# Designing a minibinder against an anti-sigma factor antagonist

The target is an anti-sigma factor antagonist from Cytophagales.

Target sequence: MVEISTKEEADYCLIEVNGEVDASSSIELDDAIKAALEKKLNLLIDLQKLDYISSAGLGVFISYLEEFKENERKMILFGLQPKVREVFEILGLQHIIKMVDTKSEGIDAV

Starting minibinder: MEEYAPVLIESLAEFDAARRLTSKEIREKFRKREDELFRLIDRILDVMLKVKESGDESLIEEVNRLIEELKKEEEEFMKDVKKELRQ

This is the structural model for those sequences.
């Protein structure tokens, strides 16, 4: 079960992810990211309440990397919990996805 | 364990490329097989994390076996998807 909320700010869109992202719920994450990109907004994704993510969910983030680059927009993740961070790091995603610890760091990177 | 990450990233990137090149109808036709490939990747990640967490190197052979299974299944999947694109 996942709850995703979107808030548009002046310089970026904020997506908050609460719960678990699996194959079925990854669709909701995908829809939210796509909407932000269609509005041509820089994107901050708050993962502080993300408890679990499957490979399908990870694939969503990976699938948008080139598209954000082509649109000259940034997708920045922040707040990964330790157990979820281990999943990102064992794949080396910290080297291809911009990941920071806090919202303020994310805003600074926009 | 990080030596296996490029294979998994490449697999996930290849699924994205196929998705971008195929119609919704073609993607739905292959959805079940795609789901199975994601579950295989999840299993690989689970075992990789167990090796890292426990230091139990006996599980490395299982990672290797699962990676070979992924490569085989992904190759067959991509072959079939590409065949649909040419029709």
């Amino acid at each position: 079960m996942v709850e995703i909320s979107t808030k548009e700010e002046a310089d970026y869109c904020l997506i908050e992810v609460n719960g678990e992202v699996d194959a079925s719920s990854s669709i909701e994450l995908d829809d939210a990211i796509k909407a932000a990109l269609e509005k041509k907004l820089n994107l901050l994704i708050d993962l502080q309440k993300l408890d679990y993510i499957s490979s399908a969910g990870l694939g969503v983030f990976i699938s948008y990397l080139e598209e954000f680059k082509e649109n000259e927009r940034k997708m920045i993740l922040f707040g990964l919990q330790p157990k979820v961070r281990e999943v990102f790091e064992i794949l080396g995603l910290q080297h291809i996805i911009k990941m920071v610890d806090t919202k303020s760091e994310g805003i600074d990177a926009v | 364990m990080e030596e296996y990450a490029p294979v998994l990233i490449e697999s996930l990137a290849e699924f994205d490329a196929a998705r971008r090149l195929t119609s919704k109808e073609i993607r739905e036709k292959f959805r079940k097989r795609e789901d199975e490939l994601f579950r295989l990747i999840d299993r690989i990640l689970d075992v990789m994390l167990k090796v890292k967490e426990s230091g139990d190197e006996s599980l490395i052979e299982e990672v290797n076996r699962l990676i070979e299974e992924l490569k085989k299944e992904e190759e067959e999947f991509m072959k079939d998807v590409k065949k649909e694109l040419r029709q």

All structures and effects on binding described here are computed, not measured in experiments.

1. The first variant makes the binder mutations D16P, L45I and L49N, where the old side chains touch target S63, L91 and E86/I90, respectively. Predicted binding is essentially unchanged, so the starting design remains the current lead. P16 adds target G59 and V60 while N49 loses E86, so gains and losses may cancel.

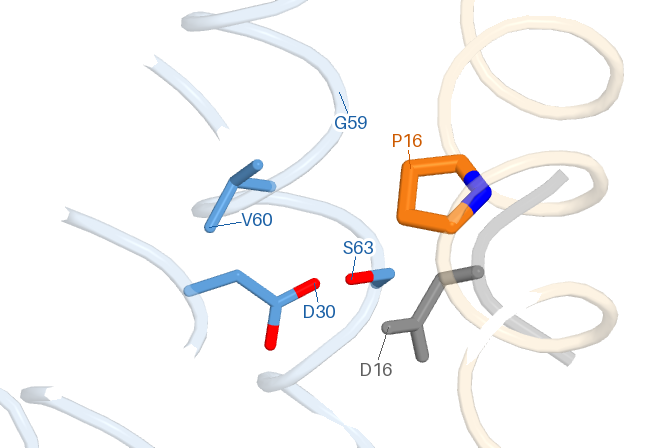
D16P near target G59, V60 and S63, with the old binder overlaid on the new pose: old side chain gray, new orange, target residues blue. Each close-up shows one of several predicted models, with close polar atoms joined by dashes; only those that persist from model to model count as bonds in the text.

2. Next come R20Q, D42S and L45I. R20 bonds to the target's S63 backbone and E67, D42 nestles against S54 and S55 and hydrogen-bonds to the latter, and L45 touches L91. Predicted affinity falls. Q20 has no steady partner, and S42 keeps the hydrogen bonds without the close fit; either loss could contribute.

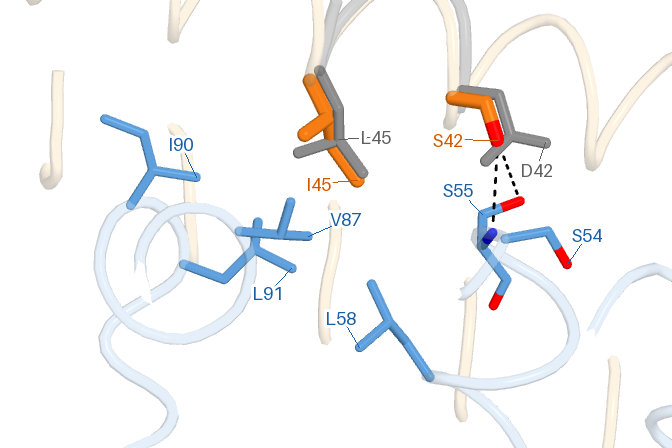
D42S and L45I with target S54, S55 and L91.

3. Of the sites changed by A13V, F38Y and E61R, only F38 steadily contacts the target, at S55 and A56. Predicted binding is improved, and this becomes the current lead. Y38 keeps the same contacts, V13 grazes target I62 and R61 has no partner, leaving the gain largely unexplained.

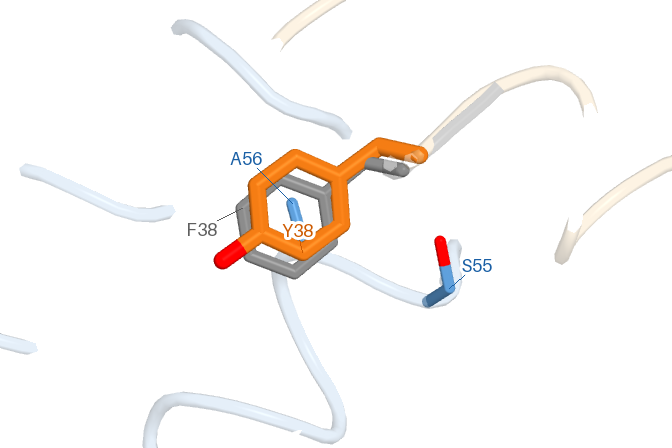
F38Y beside target S55 and A56.

4. This variant combines E2S, L12F and L45V. E2 brushes target I90, L12 lies against S55 and I62, and L45 meets L91. Predicted affinity holds level, and the lead stays. F12 adds target L58 and G59, but small losses elsewhere may offset that wider coverage.

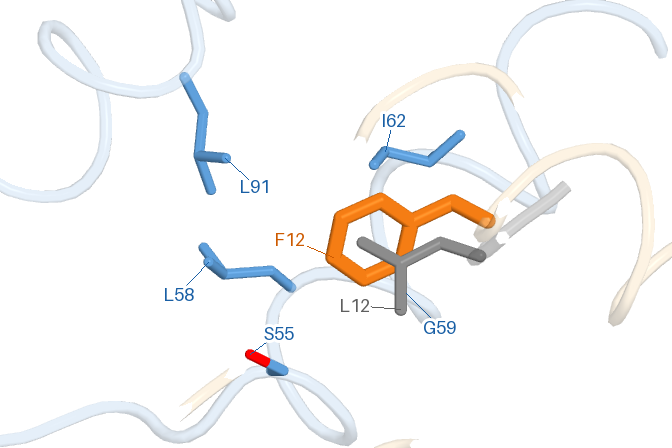
L12F among target S55, L58, G59 and I62.

5. D16E and R20A alter residues that contact target S63, while L49V alters one touching target E86 and I90. Predicted binding is about the same, so none is kept. E16 gains target G59, A20 loses contact and V49 retains only E86. The arginine's hydrogen bond appears dispensable in this combination.

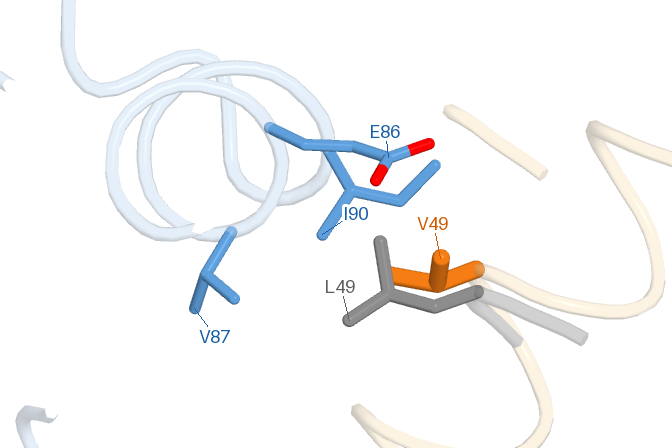
L49V near target E86, V87 and I90.

6. The mutations are D16M, R20H and R86N. D16 touches target S63, R20 hydrogen-bonds to its backbone, and binder R86 has no steady contact. Predicted affinity rises, giving a new lead. M16 covers target G59, V60 and S63, while H20 hydrogen-bonds to D30 and leans on Y64. Binder R19 also engages target S26 and D30. Methionine plausibly suits this partly nonpolar helix face, with polar bonds alongside, though no mutation is tested alone.

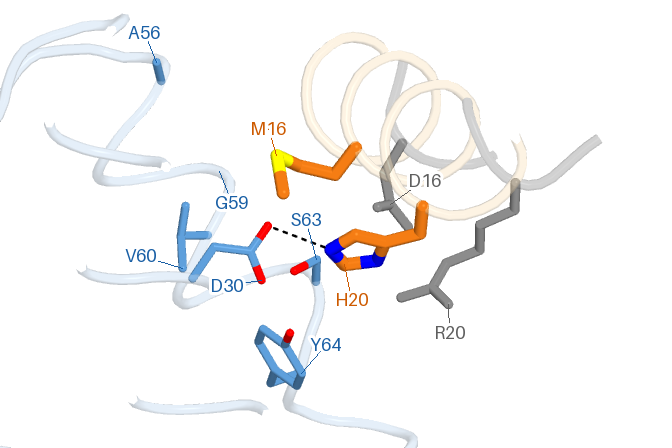
D16M and R20H with target D30, G59, V60, S63 and Y64.

7. M16N, D35V and D42Q follow. M16 spans target G59, V60 and S63, D35 grazes A23, and D42 engages S54 and S55. The variant is predicted to impair binding severely. N16 loses target V60, V35 has no partner, and Q42 keeps the bond to S55's backbone but not its side chain. Lost nonpolar cover and poorer hydrogen bonding are both likely costs.

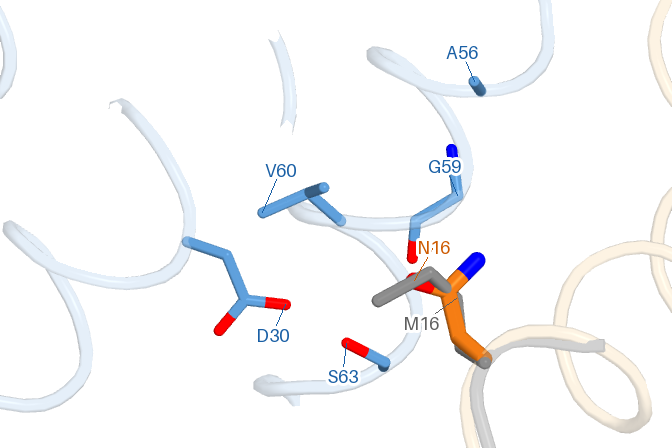
M16N facing target G59, V60 and S63.

8. A5F, I41V and L49F replace residues touching target L91, S55 and E86/I90, respectively. Predicted binding is reduced. Yet F5 adds target I90 and G92, F49 adds V87, and V41 retains S55. The contacts do not explain the decline.

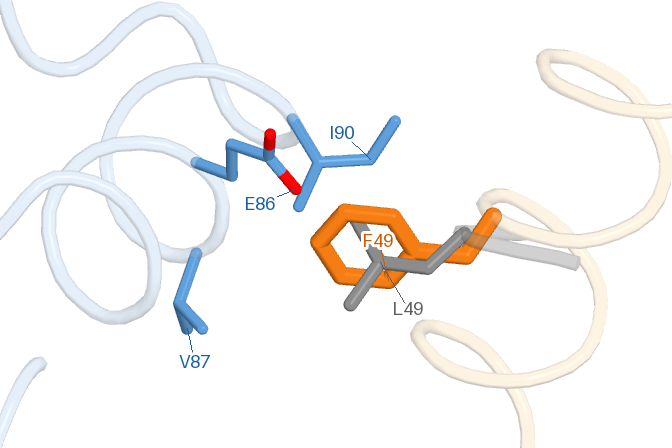
L49F beside target E86, V87 and I90.

9. L21A and T22M change residues without steady target contacts, and D35F changes one that just reaches target A23. The set is predicted to improve binding and becomes the current lead. F35 rests against target A23 and S24, while A21 and M22 stay out of contact. Covering these small residues with a ring instead of a charge probably helps, although the other mutations may contribute.

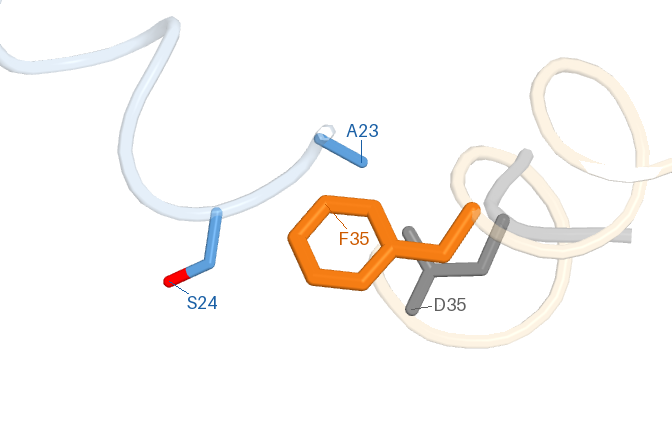
D35F next to target A23 and S24.

10. This variant carries A5M, R19Y and H20L. A5 touches target L91, R19 bonds to S26 and D30, and H20 engages D30 and Y64. Predicted affinity falls sharply. The binder shifts, M5 and Y19 lack steady contacts, and L20 meets target G59 and S63. Losing the polar bonds around target D30 is a likely cause, perhaps alongside crowding at binder position 5.

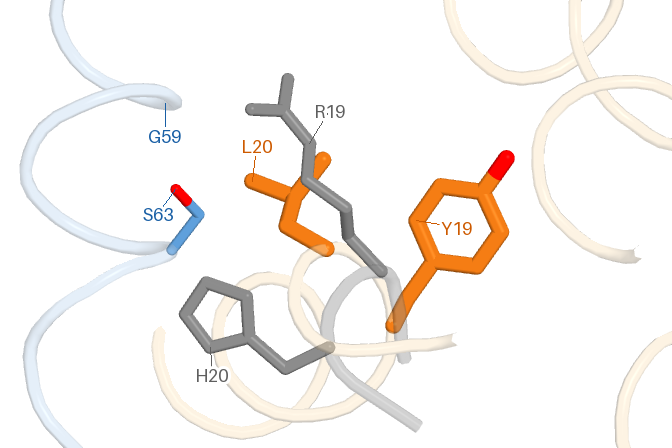
H20L and R19Y with target G59 and S63, the old binder overlaid on the new pose.

11. R19V, Y38N and L45A replace the partners of target S26/D30, S55/A56 and L91, respectively. Predicted binding is greatly reduced. In a shifted pose, N38 adds a hydrogen bond to target S55 and A45 still reaches L91, but V19 has no partner. The new bond apparently cannot make up for a lost salt bridge and smaller side chains.

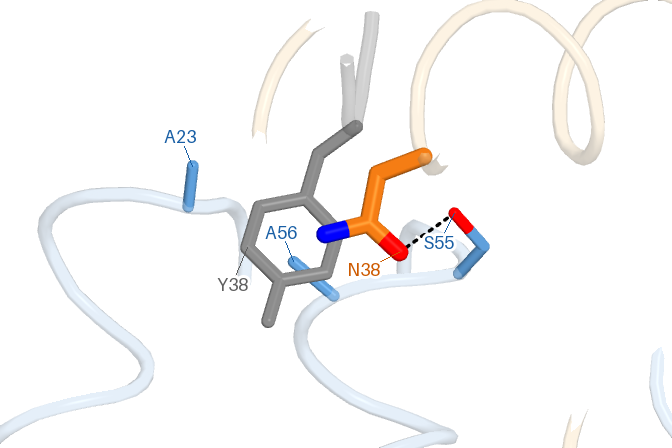
Y38N near target A23, S55 and A56.

12. Next are A5T, L12S and L45V. A5 and L45 both touch target L91, and L12 covers S55 and G59. A steep fall in predicted affinity results. The binder moves, with T5 and S12 out of contact, although V45 adds target V87. Since L45V is tolerated in variant 4, the polar replacements on the binder's first helix are the likelier cause.

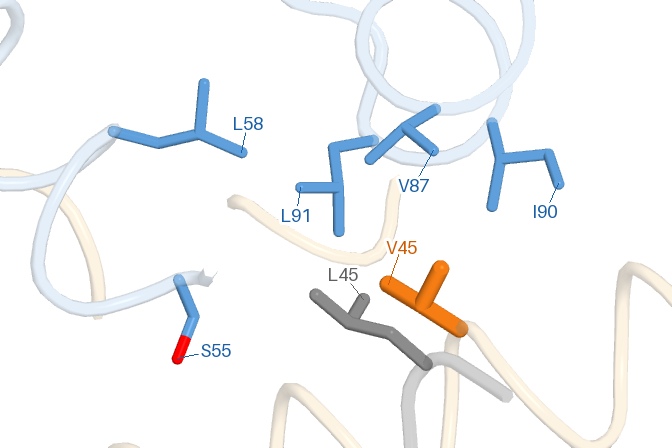
L45V with target V87, I90 and L91.

13. L8H, K52R and E53Q come together. L8 touches target L91, K52 meets I90, and E53 sits near the like-charged target E86. They are predicted to impair binding heavily. R52 forms a salt bridge with target E86, but H8 and Q53 lack contacts and the pose shifts. Better charge pairing seems unable to offset disturbed hydrophobic packing.

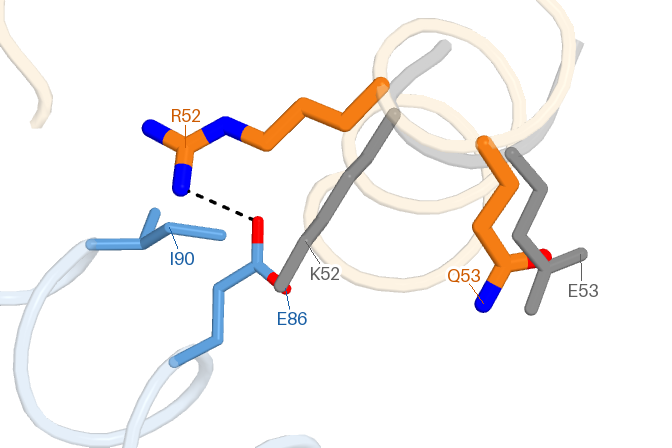
K52R and E53Q near target E86 and I90, the old binder overlaid on the new pose.

14. The mutations are I9W, M16K and L45A. I9 contacts target I62 and L93, M16 covers G59, V60 and S63, and L45 touches L91. Predicted affinity falls far below the lead's. W9 gains contacts around target G92 but leaves I62, and A45 only skims the surface. K16 pairs with target D30, possibly displacing binder H20, which loses its contacts.

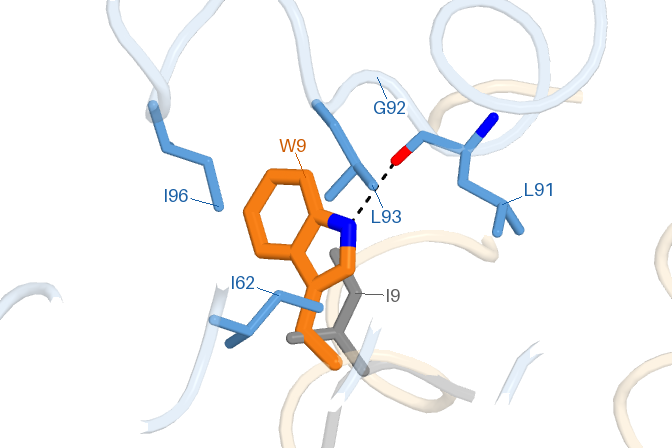
I9W among target I62, L91, G92, L93 and I96.

15. H20R, F35D and Y38E alter the partners of target D30/Y64, A23/S24 and S55/A56, respectively. Predicted binding is reduced. R20 engages target D30, S63 and Y64, whereas D35 loses contact and E38 gives up A56. Trading aromatic rings for acids probably accounts for the decline.

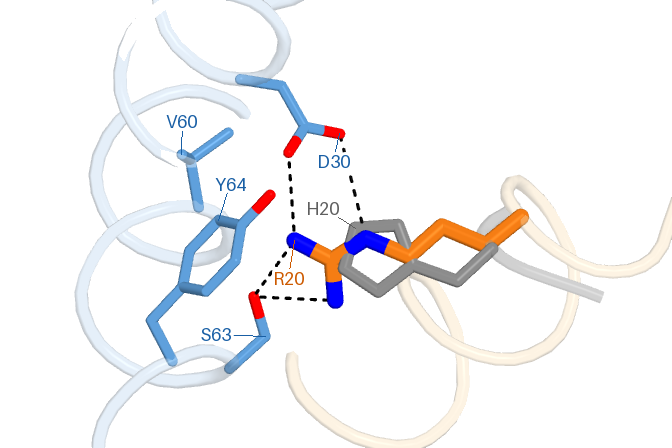
H20R with target D30, S63 and Y64.

16. M16T, H20S and Y38T replace residues contacting target G59/V60/S63, D30/Y64 and S55/A56, respectively. Predicted binding is much reduced. T16 retains only target S63, S20 has no partner, and T38 keeps just its backbone bond. Binder R19 also loses its salt bridge. These side chains seem too short to reach across the interface.

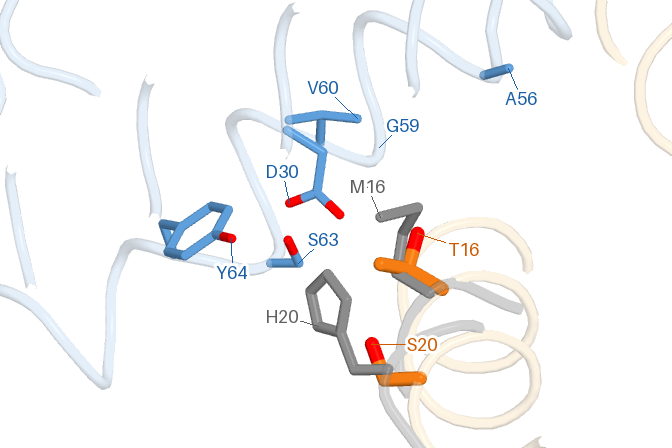
M16T and H20S facing target D30, V60, S63 and Y64.

The best design is variant 9, whose predicted binding is greatly improved over the start. It carries A13V, F38Y and E61R from variant 3, D16M, R20H and R86N from variant 6, and its own L21A, T22M and D35F.

Final sequence: MEEYAPVLIESLVEFMAARHAMSKEIREKFRKREFELYRLIDRILDVMLKVKESGDESLIREVNRLIEELKKEEEEFMKDVKKELNQ

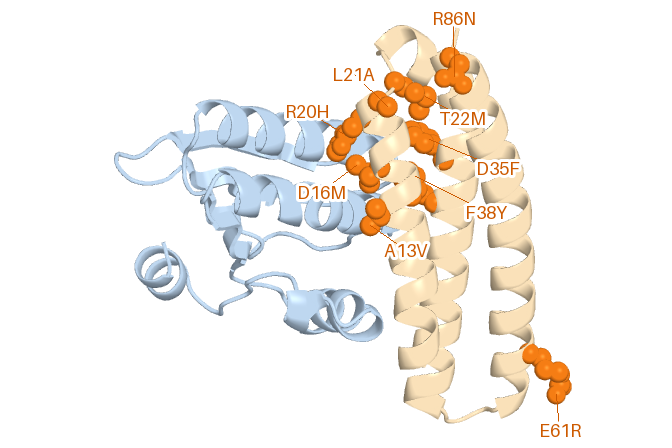
The final complex, with the target pale blue, the binder pale orange and side chains that differ from the start as orange spheres.

Against this target, the predictions favor a nonpolar face over target I62, I90, L91 and L93, supplied by binder A5, L8, I9, L45, M48 and L49. They also favor sizeable hydrophobic side chains at binder positions 12 and 16 around target G59, and aromatic rings at 35 and 38 against target A23, S24 and A56. Polar residues suit sites with a specific partner: binder D42 at target S55, and binder R19 and H20 at target D30.

Because the mutations come in groups, single-position preferences remain inferences. The predictions disfavor variants that make binder positions 8 or 12 polar, shrink 45 to alanine, replace D42, or break up the M16, R19 and H20 cluster. Extra bulk at 5 or 9 also appears only in variants with lower predicted affinity, and an added salt bridge does not rescue those that disturb the existing fit.